# Mutating an antibody Fv against a RelE/StbE family toxin

The surface this antibody Fv covered on its target, a RelE/StbE family addiction module toxin, combined helices bearing hydrophobic and charged side chains with loops containing histidine and asparagine. All structures and binding effects here were computed, not measured.

Target sequence: MHLISMKAILDAVNTFPHHKEELLLLGRVIEKGNCPTPAALKKLYPTLDNFKYLDKHYIIDIANNNLRVVALIFFESQKFYVRHVFTHKEYDRFTDKHRAKGKK

Starting Fv: VH: EVQLVQSGAEVKKPGSSVKVSCKASGYTLRYFAVSWVRQAPGQGLEWMGEILPVIDETYYAQKFQGRVTITADESTSTAYMELSSLRSEDTAVYYCARVMISLRFVLDYWGQGTLVTVSS VL: NFMLTQPHSVSESPGKTVTISCTRSSGDIRGDYVQWYQQRPGSAPTTVIYRGSNRPSGVPDRFSGSIDSSSNSASLTISGLKTEDEADYYCQSRDTSSKVSVFGGGTKLTVL

The two are predicted to dock like this:
Amino acid sequence: MHLISMKAILDAVNTFPHHKEELLLLGRVIEKGNCPTPAALKKLYPTLDNFKYLDKHYIIDIANNNLRVVALIFFESQKFYVRHVFTHKEYDRFTDKHRAKGKK
Amino acid sequence: EVQLVQSGAEVKKPGSSVKVSCKASGYTLRYFAVSWVRQAPGQGLEWMGEILPVIDETYYAQKFQGRVTITADESTSTAYMELSSLRSEDTAVYYCARVMISLRFVLDYWGQGTLVTVSS
Amino acid sequence: NFMLTQPHSVSESPGKTVTISCTRSSGDIRGDYVQWYQQRPGSAPTTVIYRGSNRPSGVPDRFSGSIDSSSNSASLTISGLKTEDEADYYCQSRDTSSKVSVFGGGTKLTVL
């Protein structure tokens, strides 16, 4: 897949310098790993799941489950956008906002 | 069931090479790292290196750099560790172990070990 | 690179509590997560603690891991000690900057 906007990963490296190698590894695995389908990606990252509040968004745990990546993924065009890199606490706040905005 | 089955014990002369195999079953080798760890008689565990087949990357402990080669063959689901220029101090049990890419610090399944004896 | 130092041996009676230390020589112990492996005689190692304090499925809750930043060490604590716990125990951490995995020297636990 093509990793779009390396900036989000590099910003996460600045925020989480202890996890630099695992963040950069995600980039290499996405670019080189040949993940044409959600099933192929899930074999590499078993925590891959749909983010139910936003279309084509996915969640992946990395760095021994210390970080949760929210990604916009277009498997048909093979494009991977890193939207957010969160701690689990930050992720919970992110999901709370989207759940509260659920339609009546 | 996840299993790592290693090749049998070997006796080698100093200066020769050994190649230990590690056949994976119950999972797809491509999607996991394989680490190699050795243990000399009565001694502790010593990490030698690892391979990430999905991106064809290998990492070696500095002590073994230039003597060790770690490879993987996805078609046979088998990883290999080759150690060259053997010395008597290379006598050890050699283990392979599986590593999840998302949990790069955890060796979750281990092979049974392969005794390599280097006798002068 | 850093080293991980463990006591060579520890012993304790059944039903008691034992703690095995793992001291990091340079850099902060909190900087890289610590794993613990159990190895019974003649067997391959198995994981009892990962990421400092997490237990894999099937590991009894009497096994626990902790970090002491003041002594720059990790600890494995085994409560309610059983004779089946007699084994060698290794701490391990990975230096993510150098991509090297480091094992402690190992601790022989004797249950008397």
């Amino acid at each position: 897949m093509h990793l779009i906007s390396m900036k989000a990963i590099l910003d996460a490296v600045n925020t989480f310098p202890h996890h630099k190698e695992e963040l950069l590894l995600l980039g290499r695995v996405i670019e080189k790993g040949n993940c044409p389908t959600p099933a192929a990606l899930k074999k590499l990252y078993p925590t891959l799941d749909n983010f139910k509040y936003l279309d084509k968004h996915y969640i992946i745990d990395i760095a021994n489950n210390n970080l949760r990546v929210v990604a916009l993924i277009f498997f048909e065009s093979q494009k991977f956008y890193v939207r957010h890199v969160f701690t689990h606490k930050e992720y919970d706040r992110f999901t709370d906002k989207h759940r509260a905005k659920g339609k009546k | 069931e996840v299993q790592l089955v290693q090749s049998g014990a070997e006796v080698k002369k100093p200066g020769s090479s050994v190649k230990v195999s590690c056949k994976a079953s119950g999972y797809t080798l491509r999607y996991f790292a394989v680490s190699w760890v050795r243990q000399a008689p009565g001694q502790g565990l010593e990490w030698m290196g690892e391979i990430l087949p999905v991106i064809d990357e290998t990492y070696y402990a500095q002590k073994f750099q230039g003597r060790v080669t770690i490879t993987a063959d996805e078609s046979t689901s088998t990883a290999y560790m080759e150690l060259s220029s053997l010395r008597s101090e290379d006598t050890a049990v050699y283990y392979c172990a599986r590593v999840m890419i998302s949990l790069r610090f955890v060796l979750d399944y281990w092979g049974q070990g392969t005794l390599v004896t280097v006798s002068s | 690179n850093f080293m991980l130092t463990q006591p060579h041996s520890v012993s304790e009676s059944p039903g008691k509590t034992v703690t095995i230390s793992c001291t990091r020589s340079s850099g902060d112990i909190r900087g890289d997560y610590v794993q613990w492996y159990q190895q019974r005689p003649g067997s391959a190692p198995t994981t009892v603690i990962y990421r400092g304090s997490n237990r894999p499925s099937g590991v009894p809750d009497r096994f626990s891991g902790s970090i002491d930043s003041s002594s720059n060490s990790a600890s494995l604590t085994i409560s309610g000690l059983k004779t089946e716990d007699e084994a060698d125990y290794y701490c391990q951490s990975r230096d993510t900057s150098s991509k090297v995995s480091v094992f402690g020297g190992g601790t022989k636990l004797t249950v008397l």

Binder residues are marked HC (heavy chain) or LC (light chain), and unmarked residues are the target's. Numbering is sequential along each chain.

## Step 1: HC V99T and LC D32S

With HC V99T and LC D32S, predicted association was favored over the starting Fv. HC position 99 made no steady contact either way, while LC D32 had grazed H18 and serine did not. These contacts left the gain unexplained. The variant became the current lead.

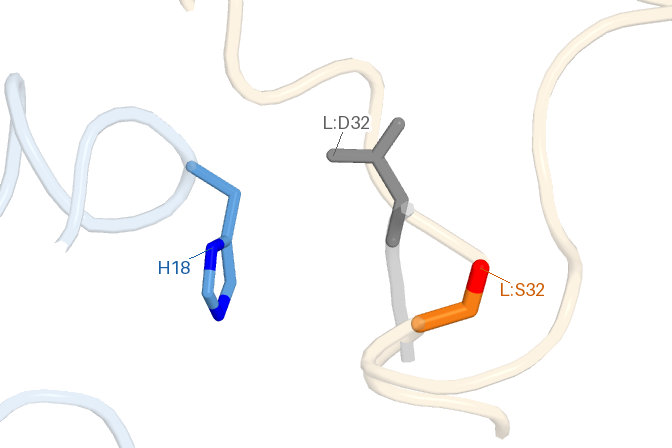
LC D32S near H18, with the old side chain gray, the new one orange and the target's residues blue. These views use one predicted model apiece and draw its polar contacts as dashes; the discussion ignores those that don't recur across predictions.

## Step 2: HC Y31R and LC Y33R

Swapping in HC Y31R and LC Y33R left a far weaker predicted binder than the current lead. HC R31 still lay against K43 and L44. LC R33 hydrogen-bonded to N66 but gave up tyrosine's bond to H19 and its packing against H19, A63 and N64, possibly a poor trade.

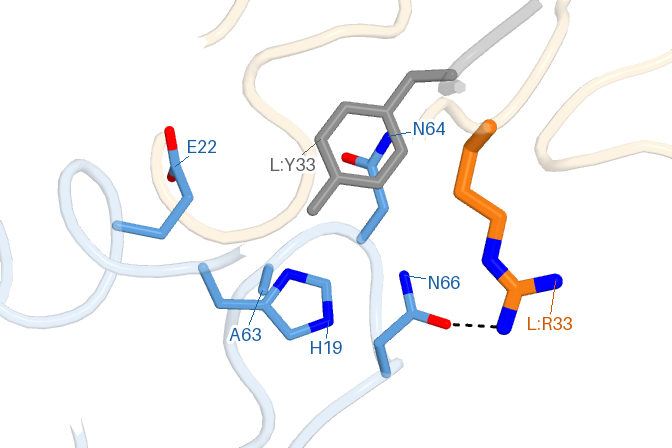
LC Y33R among H19, A63, N64 and N66.

## Step 3: HC Y31G, HC I101N and HC S102Y

Once these three mutations were introduced, modelled binding became far weaker. The original side chains had together covered L25, K43, L44 and Y45. No reliable pose emerged, so lost hydrophobic packing was only a plausible cause.

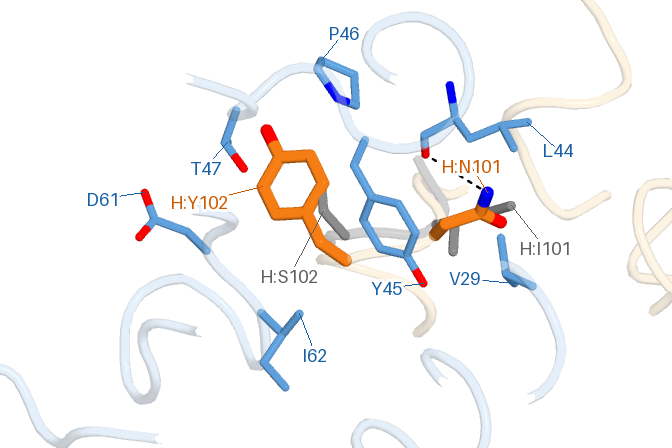
HC S102Y and HC I101N near L44, Y45 and P46.

## Step 4: HC Y31W, LC T96Q and LC K99Y

For the Fv carrying this trio, predicted association was disfavored relative to the current lead. HC W31 stayed against K43 and L44, LC Y99 stayed against E21, and LC Q96 still brushed H18. Elsewhere, HC R30 and HC S102 lost hydrogen bonds to the target's backbone, suggesting that larger residues shifted the fit.

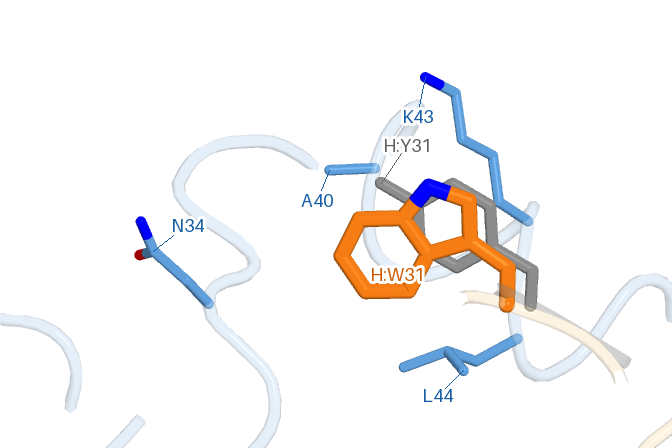
HC Y31W beside K43 and L44.

## Step 5: HC Y31D and HC R104H

Swapping in HC Y31D and HC R104H gave a much weaker predicted binder. HC Y31 had rested on K43 and L44, and HC R104 on L25. Shorter polar residues may have covered these poorly, but the pose was too uncertain to tell.

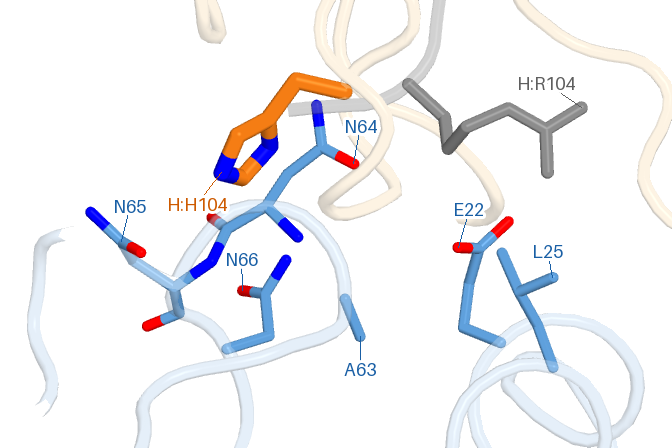
HC R104H laid onto the earlier design's pose, near E22, L25 and N64.

## Step 6: HC L52M and HC I55L

Once HC L52M and HC I55L were introduced, computed binding weakened sharply. Methionine still met L25, and leucine still met R28, V29 and K32, but HC R30 lost its bond to the G33 backbone. Shape apparently mattered here as well as hydrophobicity.

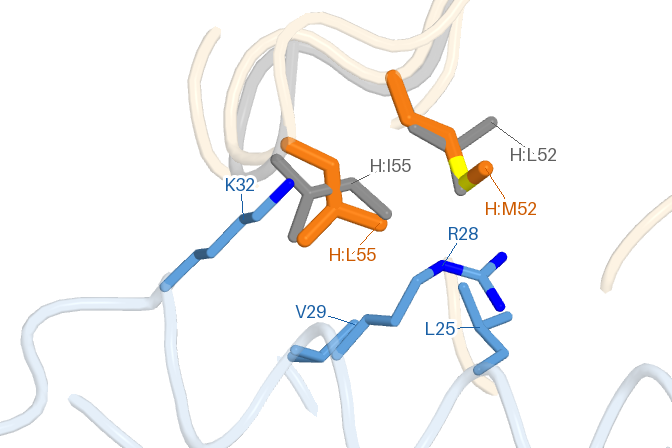
HC I55L and HC L52M with L25, R28, V29 and K32.

## Step 7: HC Y31E and HC V54A

With HC Y31E and HC V54A, predicted association was strongly disfavored. Both original residues had leaned on L44, which a carboxylate and a small methyl group would probably shield less well. No dependable pose was available to check this.

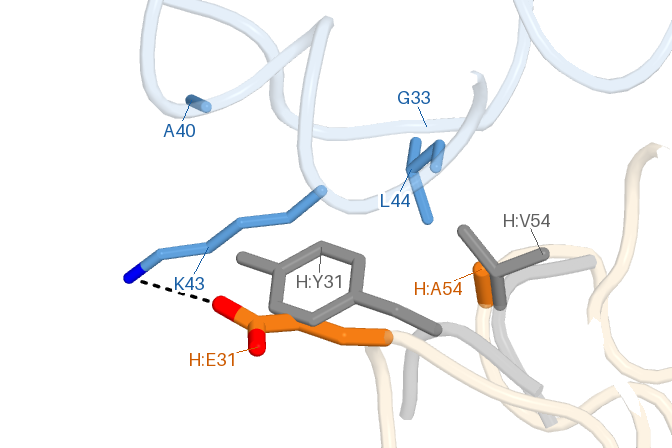
HC Y31E and HC V54A near G33, K43 and L44.

## Step 8: HC S102G, HC L103S and LC Y33R

Swapping in these three residues left a weaker predicted binder. HC G102 bonded to the A63 and N64 backbone but lost serine's packing against Y45, and HC S103 only skimmed N64, where leucine had packed. LC R33 exchanged a bond to H19 for one to N66. Lost packing may have outweighed the new bonds.

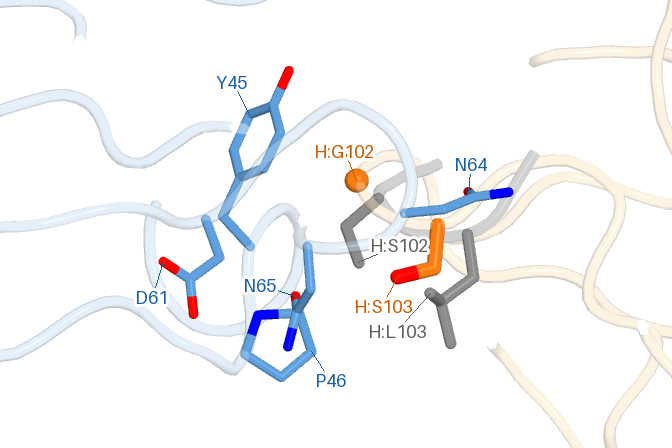
HC S102G and HC L103S near Y45, N64 and N65.

## Step 9: HC A33I, LC R30S and LC S98L

Once these mutations were introduced, the Fv became a far tighter predicted binder. None of the three positions touched the target steadily, before or after. However, LC S32 gained hydrogen bonds to N64 and N66, and LC R94 gained one to the H18 backbone, suggesting an indirect effect on loop placement. All three were carried into the current lead.

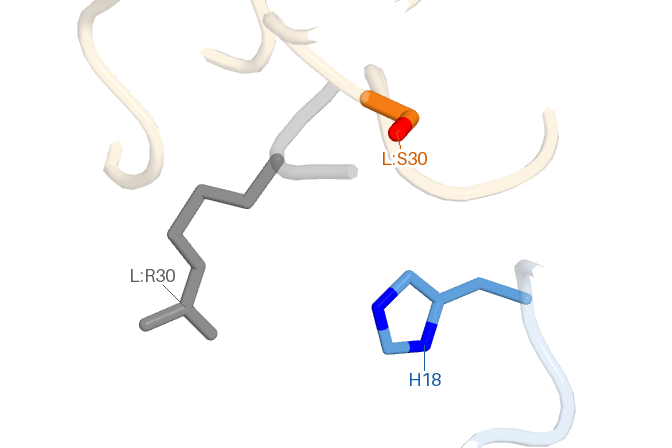
LC R30S near H18, with the old binder laid onto the new pose.

## Step 10: HC L103N, HC R104P and LC S32D

For the Fv carrying this set, computed association was heavily disfavored relative to the current lead. HC N103 scarcely reached N64, and LC D32 lost serine's bonds to N64 and N66. HC P104 met E22 but lost arginine's backbone bond to N64. A looser hold on this loop was the likely cost.

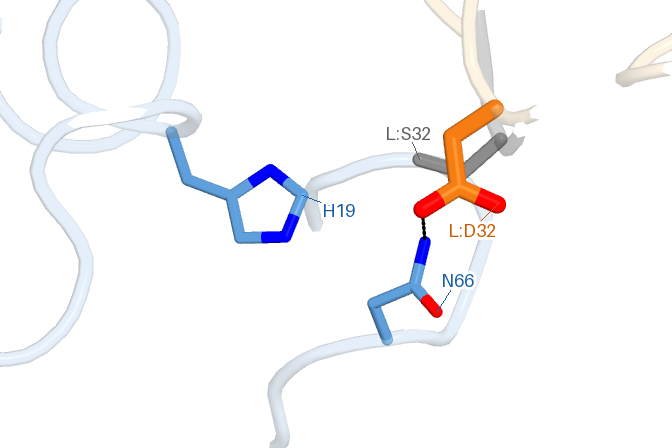
LC S32D near H19 and N66.

## Step 11: HC R104P, LC S32N and LC Y33R

Swapping in this combination weakened predicted binding. HC P104 packed against E22 and L25, and LC R33 formed a salt bridge with E22. Yet all three positions lost contact with N64, which the new interactions apparently could not offset.

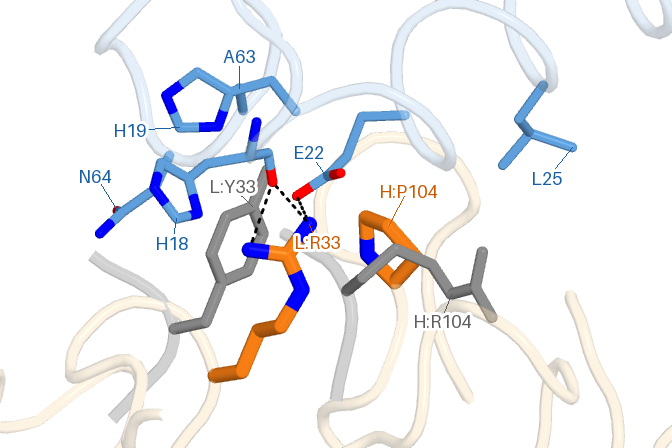
LC Y33R and HC R104P among H18, E22, L25 and N64.

## Step 12: HC V106P, LC S32N and LC R94S

Once these three were in place, modelled binding became much weaker. LC S94 lost arginine's bond to H18 and salt bridge with E22, while LC N32 merely brushed serine's partners, N64 and N66. HC P106 lost only a glancing contact, but HC residues 102 to 104 lost bonds or packing with N64, perhaps because proline reshaped their loop.

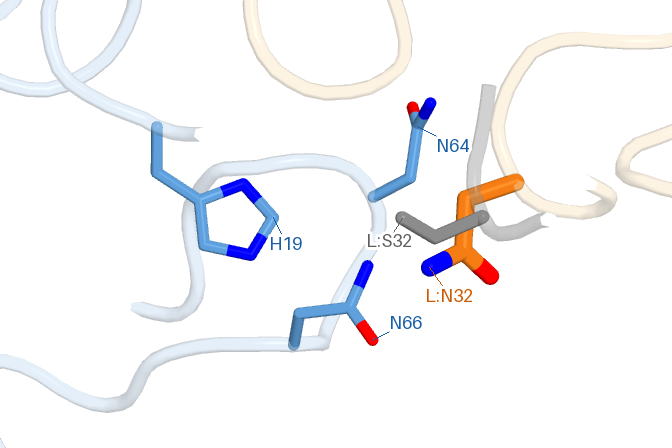
LC S32N near H19, N64 and N66.

## Step 13: LC Y33K and LC R51G

With LC Y33K and LC R51G, predicted association was on par with the current lead, which was retained. Glycine lost arginine's contacts with N64 and N65. Lysine kept contact with H19 and N64 while adding a bond to H18 and a salt bridge with E22, so gains may have balanced losses.

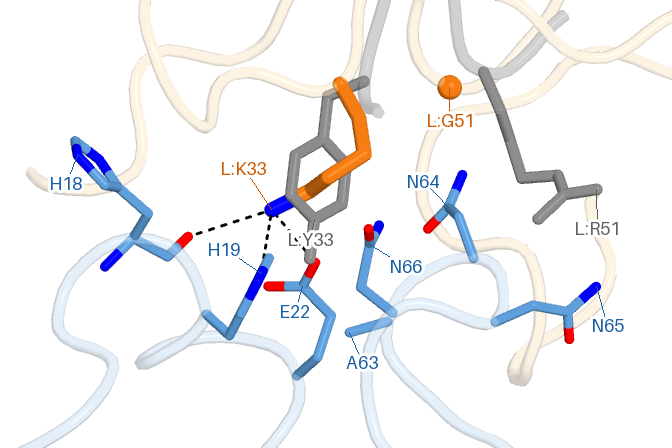
LC Y33K and LC R51G among H19, E22, N64 and N65.

## Step 14: HC F32W and HC I101V

Swapping in HC F32W and HC I101V left a far weaker predicted binder. Tryptophan, like phenylalanine, only grazed K43. Valine kept Y45 but no longer reached L25, and HC L52 also lost L25. Uncovering that leucine may have contributed, as may the loss of the LC S32 hydrogen bonds.

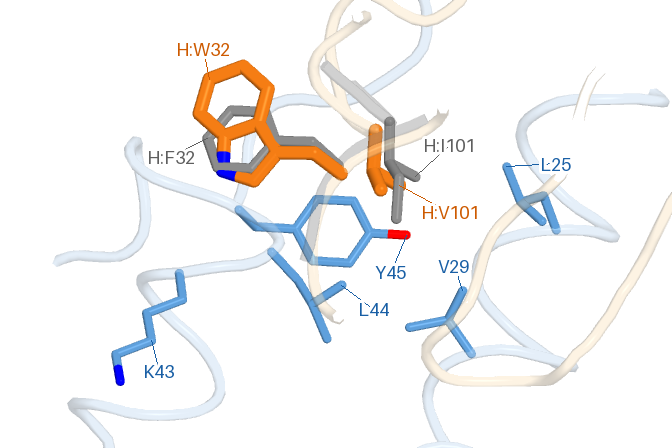
HC I101V and HC F32W near L25, K43 and Y45.

## Step 15: HC Y59F and LC R51W

Once HC Y59F and LC R51W were introduced, computed binding fell steeply. Phenylalanine lacked the hydroxyl to bond with R28. Tryptophan stayed against N64 but lost arginine's bond to its backbone and the contact with N65. Either mutation could have been responsible.

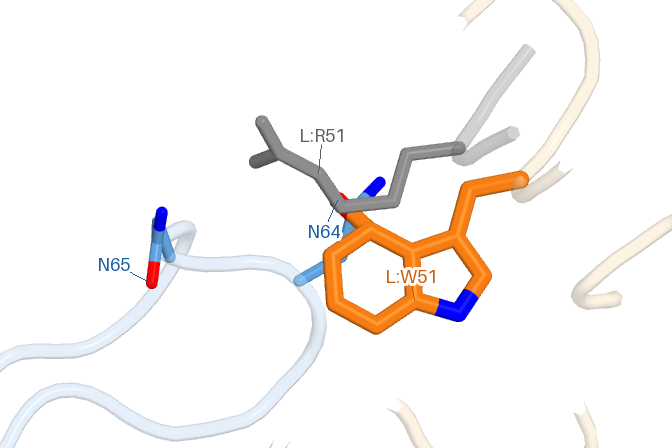
LC R51W beside N64 and N65.

## Step 16: HC I33A, LC S32D and LC Y33R

For the Fv carrying these mutations, predicted association was disfavored. HC position 33 still made no steady contact, and LC D32 kept serine's bonds while adding one to H18. LC R33 engaged H18 and E22 but left H19, A63 and N64. That shift, or an indirect effect of removing the isoleucine, may have explained the decline.

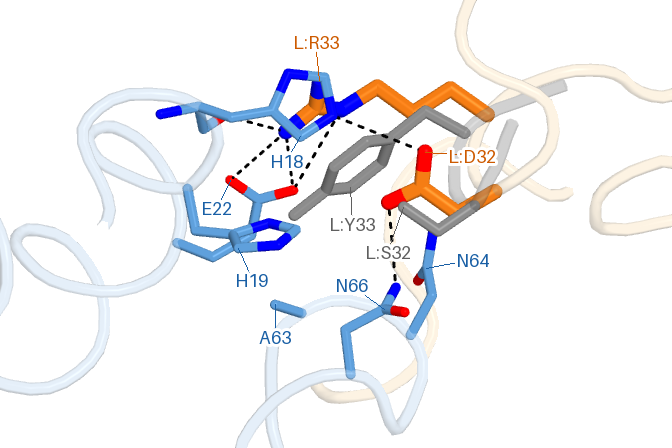
LC Y33R and LC S32D among H18, H19, E22 and N64.

## What the predictions favored

The best design came from step 9 and carried HC A33I, HC V99T, LC R30S, LC D32S and LC S98L. It was predicted to bind far better than the starting Fv, although no mutation was tested alone.

Final Fv: VH: EVQLVQSGAEVKKPGSSVKVSCKASGYTLRYFIVSWVRQAPGQGLEWMGEILPVIDETYYAQKFQGRVTITADESTSTAYMELSSLRSEDTAVYYCARTMISLRFVLDYWGQGTLVTVSS VL: NFMLTQPHSVSESPGKTVTISCTRSSGDISGSYVQWYQQRPGSAPTTVIYRGSNRPSGVPDRFSGSIDSSSNSASLTISGLKTEDEADYYCQSRDTSLKVSVFGGGTKLTVL

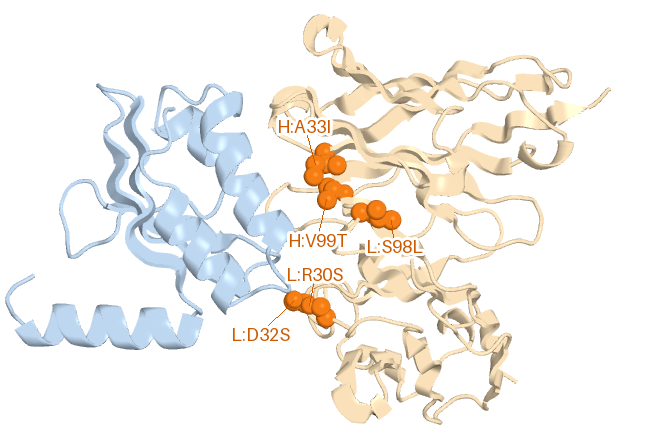
The final complex, with the target pale blue, the binder pale orange and the mutated side chains as orange spheres.

Around the target's helices, the predictions favored closely fitted packing: tyrosine at HC 31 against K43 and L44, and branched hydrophobic residues at HC 52, 54, 55 and 101 over L25, V29, L44 and Y45. Polar partners bordered this patch, with HC E57 and HC Y59 at R28, LC K99 at E21 and LC R94 at E22.

At the target's loops, they favored hydrogen bonds to N64 from the backbones of HC S102 and HC R104, leucine packing from HC 103, a small serine at LC 32, and tyrosine at LC 33 alongside arginine at LC 51. Lysine and glycine together did about as well at those last two positions.

Combinations that replaced HC Y31, put arginine at LC 33, added proline to the third HC binding loop or even conservatively altered the branched residues were all disfavored, making them the ones to avoid. Positions with little or no direct contact offered the most room for predicted gains.